# Fitting a minibinder to the charged surface of GPP34

A surface that mixes charged and nonpolar groups asks two things of a binder: it must cover the greasy patches, and it must offer partners to the polar groups it takes out of water. This site on Golgi phosphoprotein 3 GPP34 from Bacillota poses that problem, with arginines and carboxylates scattered among tyrosines and aliphatic side chains.

The target sequence, possibly a single domain of the protein: MIYLSKGIVKENSMEHLLQVVRCGQEYSLSGEQAALWLNGRLEFSQAKTESEKRTLGHLVRMGLTETEAENTDVARYRILTQCICCPAVNTKPEFFLGHAEKETLTWLRNAGLRLTVAELIFLREHKIRPEPRYLHSENRQALVEAIYTKNTIVDNCLEQIMECAECRDETVRILLGLLKKKKLIVL

The starting minibinder, 67 residues long: MRRRRRSFRERHFFALLDRLKESKDEIDAQAAKFYAVRLREEGSPEAPRAREELKDIAKENGLKIDR

Modelled complex:
């Protein structure tokens, strides 16, 4: 069973009692819950024991983790496509960023948007660039209309990309690279 | 006993709701509304709940979703 953790650690979290915020709710985690949640923060992690799997079950019900039964590339893609991304605050540019990584951050920072991973995938696959017409706040309606049309179903695109290992793995690599470099946060 | 996995459409819609809960932004409400209509048109068993949750969030925050 693999998983990825969602939410934000509060600045005043105690070492013994982790405070996590997500969707306007605060959660207090300790013991195995806190350890498992932290392990899935910057990369996919695994729950191996029955105790860990039960503890992840509680975290899933709280909305603080996403899980899949099998440790496969398809499972990683499925987990990520349920997530929201936002740019990390106060990060220093200590790492080299490729073109695709920079473009992803441009969407998140300049559009003032927390984007779903599904929306980011759609923008990439349809070659929709972060142009001024989408990035200014008064033009945000145009971005929503570009992503959501009556003739376009985002999840059909997601299914097609899931079956293309090259496209799927590139998308996962970009997002996990940014996550590991602390350039984005998963919510 | 039958186990039902949520589709990409259903998973994406609930991600849009989570975003709306935090942003309380009318544009995010419009995105969620568009996708809720898609869930209903496709006969998703989640569609009734999706519509009610969206209505509740919009009502609590004074957001317009019927325009």
């Amino acid at each position: 069973m693999i998983y990825l953790s969602k939410g934000i650690v509060k600045e005043n979290s105690m070492e013994h009692l982790l405070q996590v915020v997500r969707c306007g709710q605060e959660y207090s985690l300790s013991g195995e819950q806190a350890a498992l949640w932290l392990n899935g923060r910057l990369e996919f992690s695994q729950a191996k024991t029955e105790s860990e799997k039960r503890t992840l079950g509680h975290l899933v019900r709280m909305g603080l983790t996403e899980t899949e039964a099998e440790n496969t590339d398809v499972a990683r893609y499925r987990i990520l496509t349920q997530c929201i991304c936002c740019p990390a605050v106060n990060t220093k540019p200590e790492f080299f960023l490729g073109h695709a990584e920079k473009e992803t951050l441009t969407w998140l920072r300049n559009a003032g948007l927390r984007l779903t991973v599904a929306e980011l995938i759609f923008l990439r696959e349809h070659k929709i660039r972060p142009e001024p017409r989408y990035l200014h706040s008064e033009n945000r309606q145009a971005l929503v209309e570009a992503i959501y049309t009556k003739n376009t179903i985002v999840d059909n695109c997601l299914e097609q990309i899931m079956e293309c290992a090259e496209c799927r793995d590139e998308t996962v690599r970009i997002l996990l690279g940014l996550l590991k470099k602390k350039k984005l946060i998963v919510l | 006993m039958r186990r039902r996995r949520r589709s990409f459409r259903e998973r994406h819609f609930f991600a849009l709701l989570d975003r709306l809960k935090e942003s309380k932004d009318e544009i995010d409400a419009q995105a969620a509304k568009f996708y809720a209509v898609r869930l209903r048109e496709e006969g998703s068993p989640e569609a009734p709940r999706a519509r009610e949750e969206l209505k509740d969030i919009a009502k609590e925050n004074g957001l317009k979703i019927d325009r």

All structures and effects here come from computational prediction, and real binding may differ.

The binder's first helix runs from a patch around target Tyr77 and Leu158, past Thr116, to target Cys23 and Arg114. Its second helix lies against target Arg140, Gln141 and Tyr148. Each step makes one or more swaps in the parent sequence, meaning the best design so far. Swapped positions always belong to the binder.

## Step 1: Arg19Tyr/Ala31Pro/Phe34Gln

Arg19, in the first helix, lies against target Arg114, hydrogen-bonds to its backbone and forms a salt bridge with target Glu119. In the second helix, Ala31 and Phe34 rest on target Tyr148, and Phe34 also reaches target Thr149.

Together the swaps are predicted to destabilize the complex severely, leaving no reliable binding pose. Tyrosine removes a charge, proline interrupts helical hydrogen bonding and glutamine gives up an aromatic ring. Any of these could be responsible.

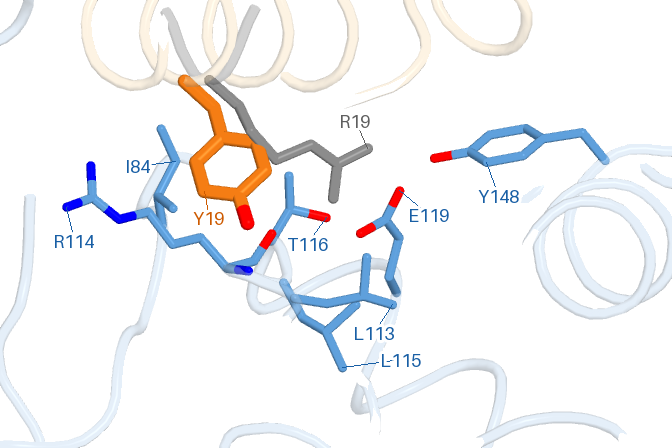
Arg19Tyr is overlaid on the parent pose, with the old side chain in gray, the new one in orange and target residues, including Arg114, Glu119 and Tyr148, in blue. Throughout, dashed lines are the polar contacts of just the one model drawn; the text counts only contacts that most of the models share.

## Step 2: Arg19Asp

Here only Arg19, the partner of target Arg114 and Glu119, changes. The swap is predicted to be highly damaging, and the binder cannot be placed with confidence. Aspartate is probably too short to replace arginine's contacts, and its charge would repel target Glu119.

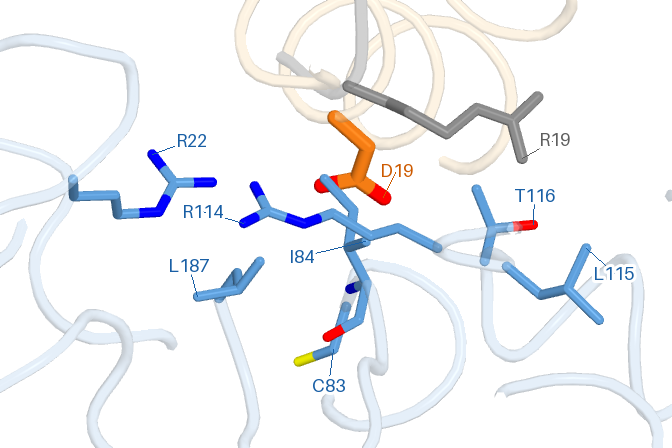
Arg19Asp is overlaid on the parent pose, with target Arg114, Leu115 and Thr116.

## Step 3: Arg38Tyr

Arg38, in the second helix, hydrogen-bonds to the backbone of target Lys150. Tyrosine is predicted to be tolerated but brings no clear gain, so the parent sequence stays unchanged.

The new ring leans on target Thr152, while binder Tyr35 loses its hydrogen bond to target Asp155. Either the two lost bonds contribute little, or the new packing makes up for them.

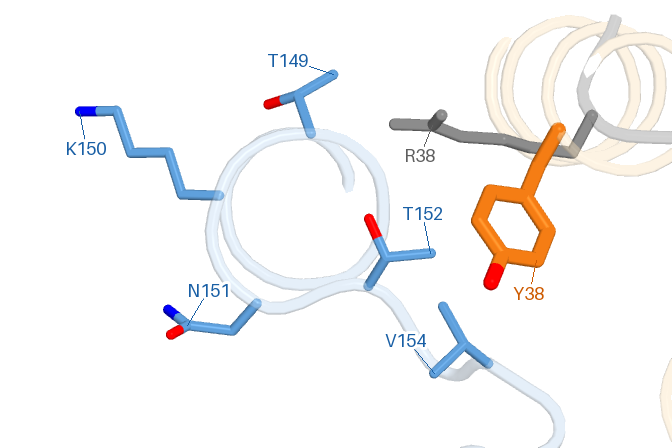
Arg38Tyr is shown with target Lys150, Asn151 and Thr152.

## Step 4: Phe34Tyr/Tyr35Arg/Arg38Leu

Phe34 and Tyr35 both contact target Tyr148. Tyr35 also hydrogen-bonds to target Asp155, and Arg38 to the backbone of target Lys150.

Strong destabilization is predicted, with no dependable pose. Since position 38 has already accepted one replacement, the added polarity near target Tyr148 is a plausible cause, although leucine is untested alone.

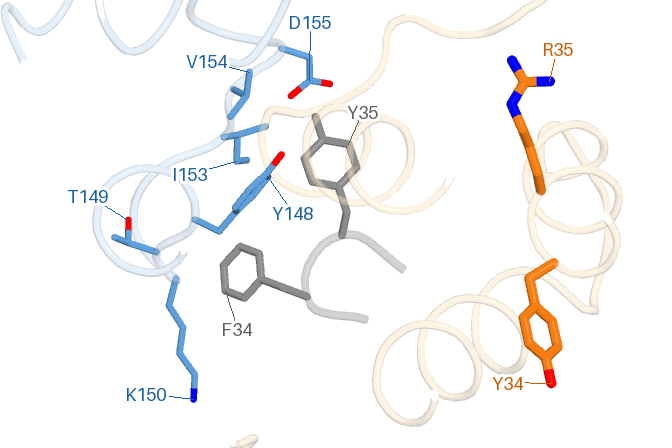
Tyr35Arg and Phe34Tyr are overlaid on the parent pose, with target Tyr148, Thr149 and Asp155.

## Step 5: Asp25Glu/Asp28Glu/Glu42Leu

Asp25, in the loop between the helices, and Asp28, in the second helix, each form a salt bridge with target Arg140. Glu42 sits near the like charge of target Asp155.

This combination is predicted to be very damaging, and the binder's position becomes uncertain. Glutamate keeps the charge but adds a methylene, which may misalign the salt bridges. The leucine could carry a cost of its own.

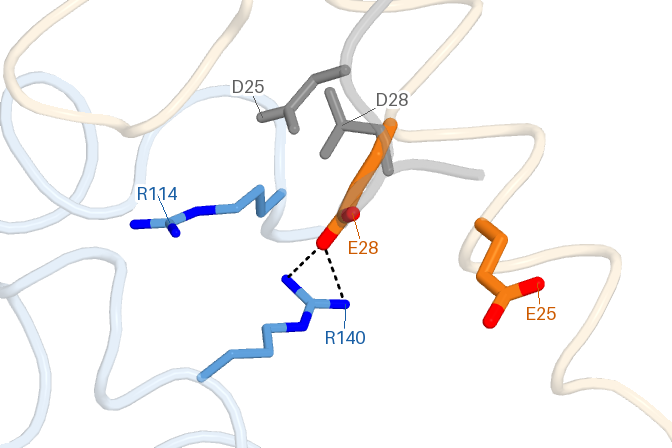
Asp28Glu and Asp25Glu appear with target Arg114 and Arg140.

## Step 6: Asp18Asn/Arg19Lys/Ala31Lys

Asp18, in the first helix, pairs with target Arg22 and touches target Cys23. Arg19 engages target Arg114 and Glu119, and Ala31 sits against target Tyr148.

The complex is predicted to be greatly destabilized, and no new contacts can be trusted. Asparagine cannot form the salt bridge, lysine lacks arginine's flat array of hydrogen-bond donors, and a long side chain at 31 may crowd the target tyrosine. These possible costs cannot be separated.

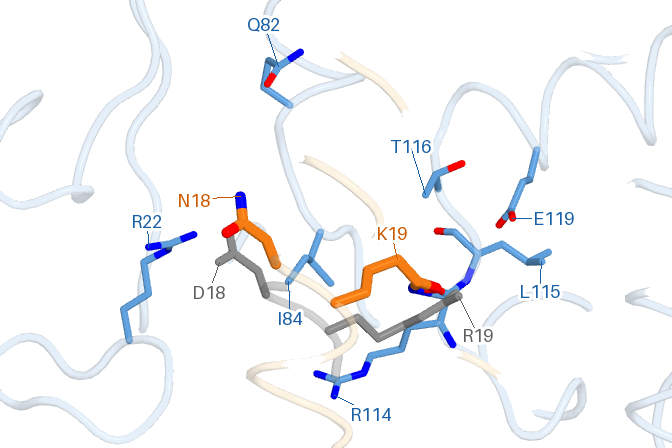
Arg19Lys and Asp18Asn appear with target Arg22, Arg114 and Glu119.

## Step 7: His12Asp/Leu16Ile/Arg19Asn

These positions share one face of the first helix. His12 hydrogen-bonds to target Thr116 and Tyr148, Leu16 rests on that tyrosine, and Arg19 pairs with target Glu119.

The swaps are predicted to do severe damage, leaving the pose unresolved. Losing Arg19 may be enough, as step 2 suggests, but a carboxylate at 12 and a β-branched residue at 16 could add to the cost.

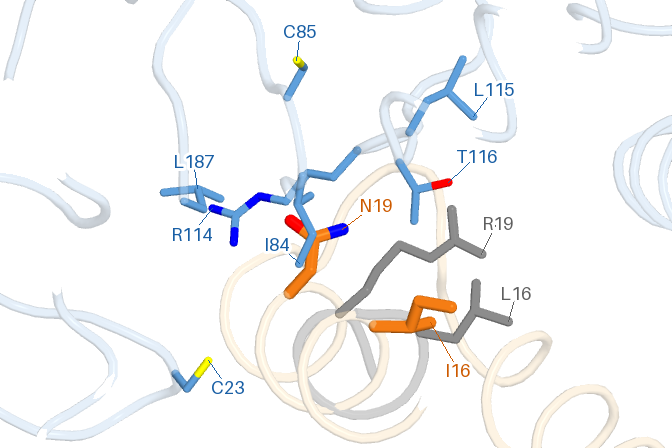
Arg19Asn and Leu16Ile are overlaid on the parent pose, with target Ile84, Arg114 and Thr116.

## Step 8: Ala15Gln/Glu22Asp/Tyr35Trp

Ala15 only grazes target Gln82, Ile84 and Thr116. Binder Glu22 hydrogen-bonds to the backbone of target Cys23 and pairs with target Arg114, while Tyr35 contacts target Tyr148 and Asp155.

The trio is predicted to destabilize the complex sharply, and no convincing pose emerges. Glutamine and tryptophan may be too bulky, or aspartate too short to reach both of glutamate's partners.

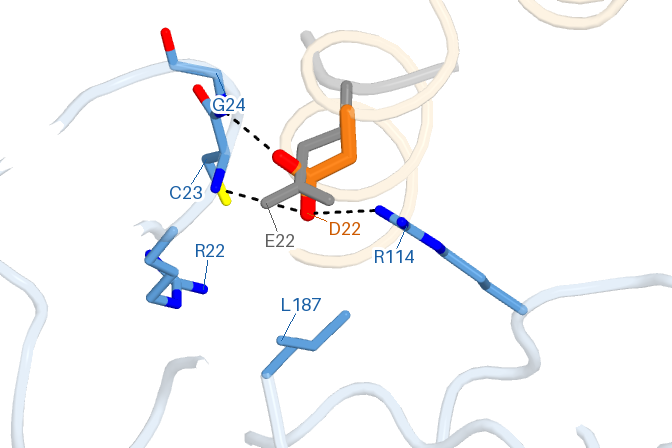
Glu22Asp is shown with target Arg22, Cys23 and Arg114.

## Step 9: Tyr35Met

Tyr35 lays its ring against target Tyr148 and hydrogen-bonds to target Asp155. Methionine is predicted to stabilize the complex, and this variant becomes the parent sequence.

Met35 keeps the contact with target Tyr148 without the hydrogen bond. Elsewhere, binder Arg5 gains packing against target Arg78, and binder Ala15 against target Thr116. A flexible nonpolar side chain may let the binder settle more closely. As in step 3, the bond to target Asp155 appears dispensable.

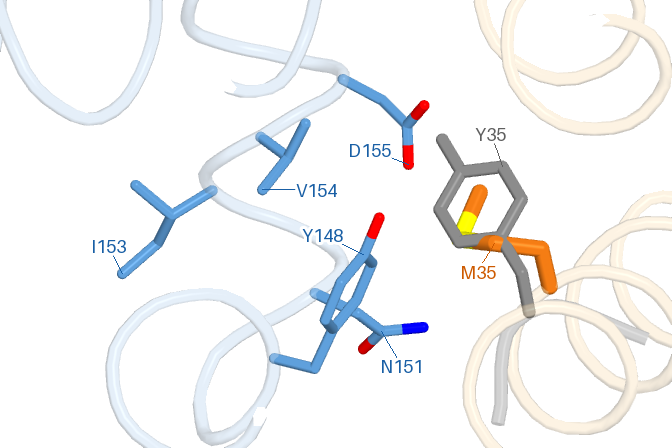
Tyr35Met is shown with target Tyr148, Val154 and Asp155.

## Step 10: Phe8Leu/Glu22Asp/Arg38Tyr

Phe8, in the first helix, nestles among target Tyr77, Arg78, Thr81, Leu158, Glu159 and Met162. Binder Glu22 holds target Cys23 and Arg114, while Arg38 now only brushes target Thr152.

A large destabilization is predicted, with no reliable pose. Arg38Tyr is tolerated in the earlier parent, so suspicion falls on the smaller side chain at 8 or on Glu22Asp, which is shared with step 8.

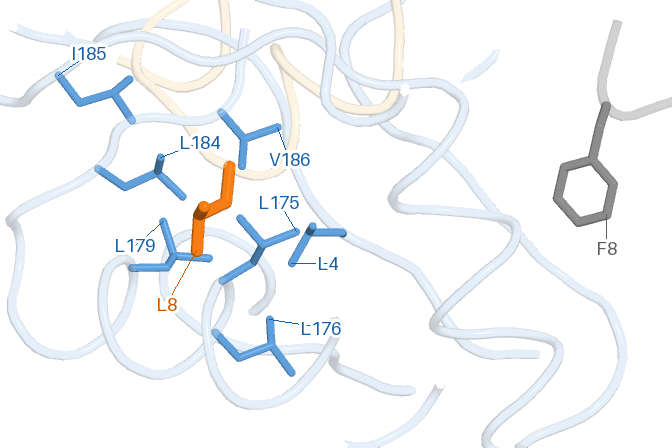
Phe8Leu is overlaid on the parent pose, with target Leu175, Leu176 and Leu179.

## Step 11: Arg9Gln/Ala15Ser/Leu16Gln

Arg9 forms a salt bridge with target Asp155. Ala15 and Leu16 both lie on target Thr116, and Leu16 also meets target Tyr148.

These swaps are predicted to be strongly damaging, and the binder has no well-defined placement. Polar groups at 15 and 16 would be costly to bury without partners, and the lost charge at 9 may also matter.

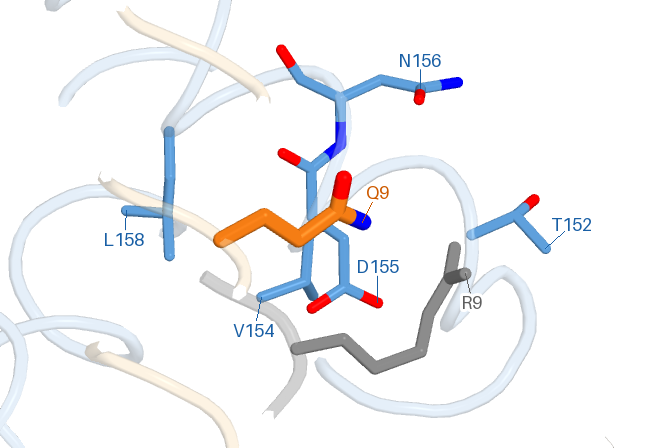
Arg9Gln is overlaid on the parent pose, with target Val154, Asp155 and Asn156.

## Step 12: Arg19Glu

In this parent, Arg19 lies along target Arg114 and pairs with target Glu119, but is also close to the positive charge of target Arg140. Reversing its charge is predicted to destabilize the complex severely.

No trustworthy pose remains. The result echoes Arg19Asp despite glutamate's longer reach, suggesting that pairing with target Glu119 matters more than any attraction to the nearby target arginines.

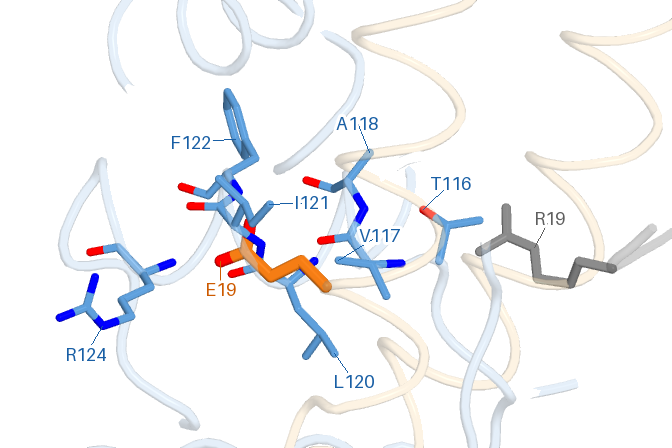
Arg19Glu is overlaid on the parent pose, with target Thr116, Ala118 and Ile121.

## Step 13: Ser7Thr/Ile27Asn/Glu41Lys

Ile27, early in the second helix, contacts target Arg140, Gln141 and Val144. Neither Ser7, in a loop, nor Glu41, in the second helix, touches the target consistently.

The set is predicted to be advantageous, and all three swaps join Met35 in the parent sequence.

Asn27 stays against target Arg140 and Gln141 but leaves Val144, while Thr7 and Lys41 still lack lasting contacts. Binder Arg11 loses a hydrogen bond to the backbone of target Arg78, and binder Ala15 its packing against target Thr116. These contacts do not explain the gain, and no single swap can be credited.

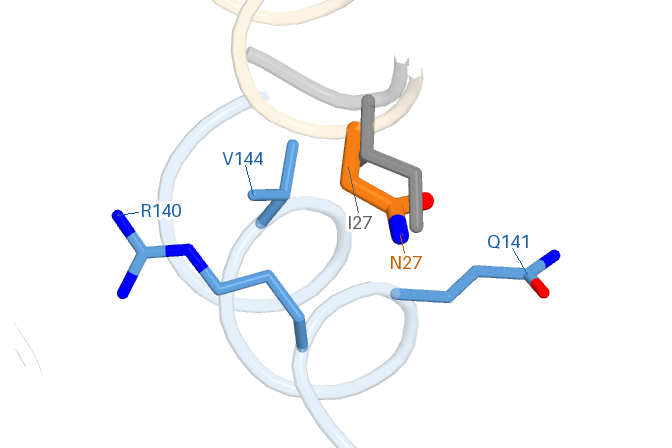
Ile27Asn is shown with target Arg140, Gln141 and Val144.

## Step 14: Asn27Val

Asn27 rests against target Arg140 and Gln141. Replacing it with valine is predicted to be damaging, so asparagine stays.

Val27 keeps both contacts and regains target Val144, and binder Glu22 gains packing against target Arg114. More contact therefore need not mean a better design. A polar amide may suit these polar neighbors better than a branched hydrocarbon does.

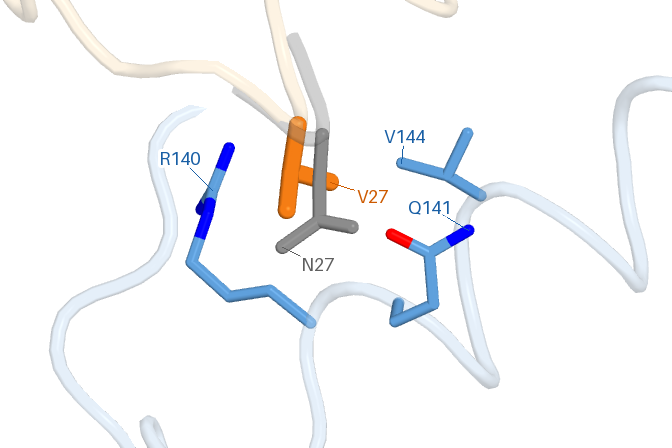
Asn27Val appears with target Arg140, Gln141 and Val144.

## Step 15: Leu16Met/Ala31Ile/Arg38Ile

Leu16 and Ala31 meet target Tyr148 from different helices, while Arg38 has no persistent partner on the target. The swaps are predicted to be very damaging, leaving the pose uncertain.

Isoleucine may overfill the space at 31. That would fit steps 1 and 6, although each larger residue there comes with other swaps.

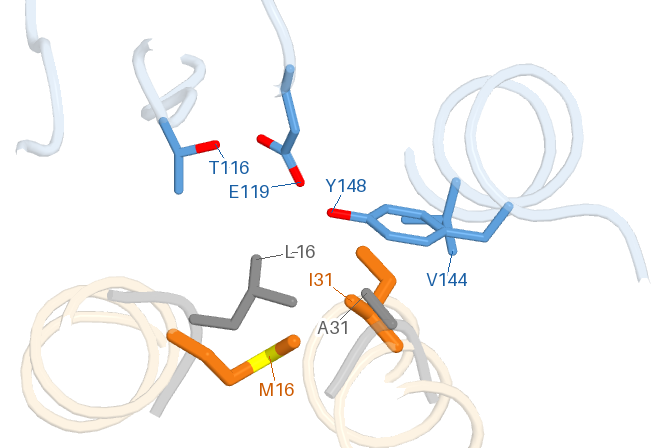
Ala31Ile and Leu16Met are overlaid on the parent pose, with target Thr116, Val144 and Tyr148.

## Step 16: His12Gln

His12 fits against target Thr116 and Ala118 and hydrogen-bonds to target Tyr148. This single swap is predicted to destabilize the complex greatly.

Gln12 makes only glancing contact with target Thr116, and binder Glu22 loses its packing against target Cys23. Glutamine can form hydrogen bonds, but it probably cannot match a rigid ring that packs and bonds at once.

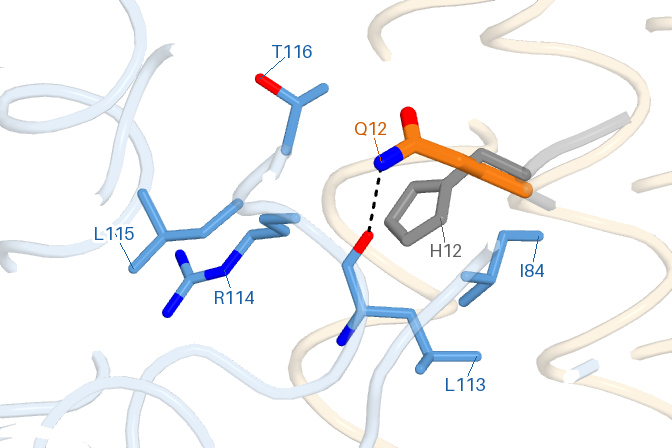
His12Gln is shown with the old binder overlaid on the new pose, alongside target Arg114, Leu115 and Thr116.

## Step 17: Arg5Thr/Phe8Ser/Ala31Gly

Arg5, in the N-terminal loop, pairs with target Glu68 and lies against target Arg78. Phe8 covers the patch around target Tyr77 and Leu158, and Ala31 touches target Tyr148.

The combination is predicted to destabilize the complex, and the parent sequence is kept.

Thr5 scarcely reaches target Arg78, Ser8 makes only a backbone hydrogen bond with target Glu159, and Gly31 skims target Val144 and Tyr148. Binder Ala15 gains packing against target Gln82 and Thr116, apparently too little to repay the lost contact.

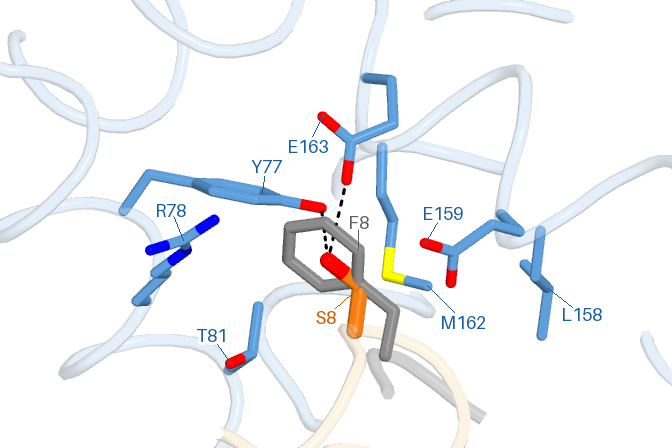
Phe8Ser is shown with target Tyr77, Leu158, Glu159 and Met162.

## The resulting design: Ser7Thr/Ile27Asn/Tyr35Met/Glu41Lys

The best design overall comes from step 13: MRRRRRTFRERHFFALLDRLKESKDENDAQAAKFMAVRLRKEGSPEAPRAREELKDIAKENGLKIDR

Its interface is confidently modelled, and its swaps together are predicted to stabilize the complex greatly relative to the start.

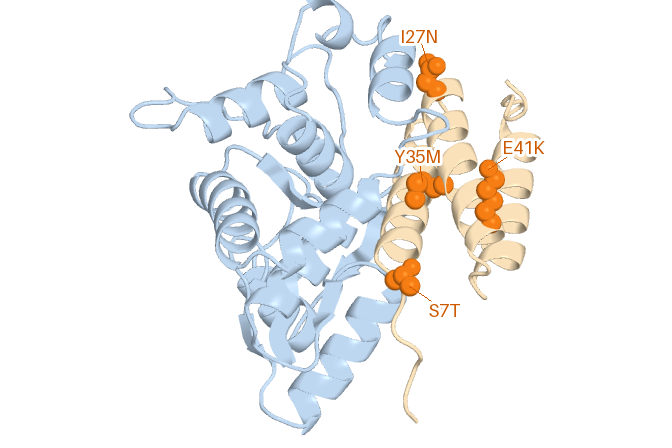
The whole final complex is shown with the target in pale blue, the binder in pale orange and the side chains that differ from the start as orange spheres.

## What this target wants from a binder

The predictions most clearly favor keeping two residues of the binder's first helix. Histidine at 12 packs against target Thr116 and Ala118 while hydrogen-bonding to Tyr148, and arginine at 19 links target Arg114 and Glu119.

Around target Tyr148, they favor the nonpolar cluster of binder Leu16, Ala31, Phe34 and Met35, though only the preference for methionine over tyrosine is tested alone. At binder position 27, asparagine is favored over valine. Combined swaps suggest, less firmly, keeping an aromatic ring at 8 and the acidic binder residues Asp18, Glu22 and Asp28, which pair with target Arg22, Arg114 and Arg140 respectively. Binder position 38 accepts either arginine or tyrosine in the starting design.

The predictions argue against an acid at 19 or glutamine at 12 and, more tentatively, against bulk at 31, added polarity in the nonpolar cluster, or altered lengths for the acidic side chains that face the target's arginines.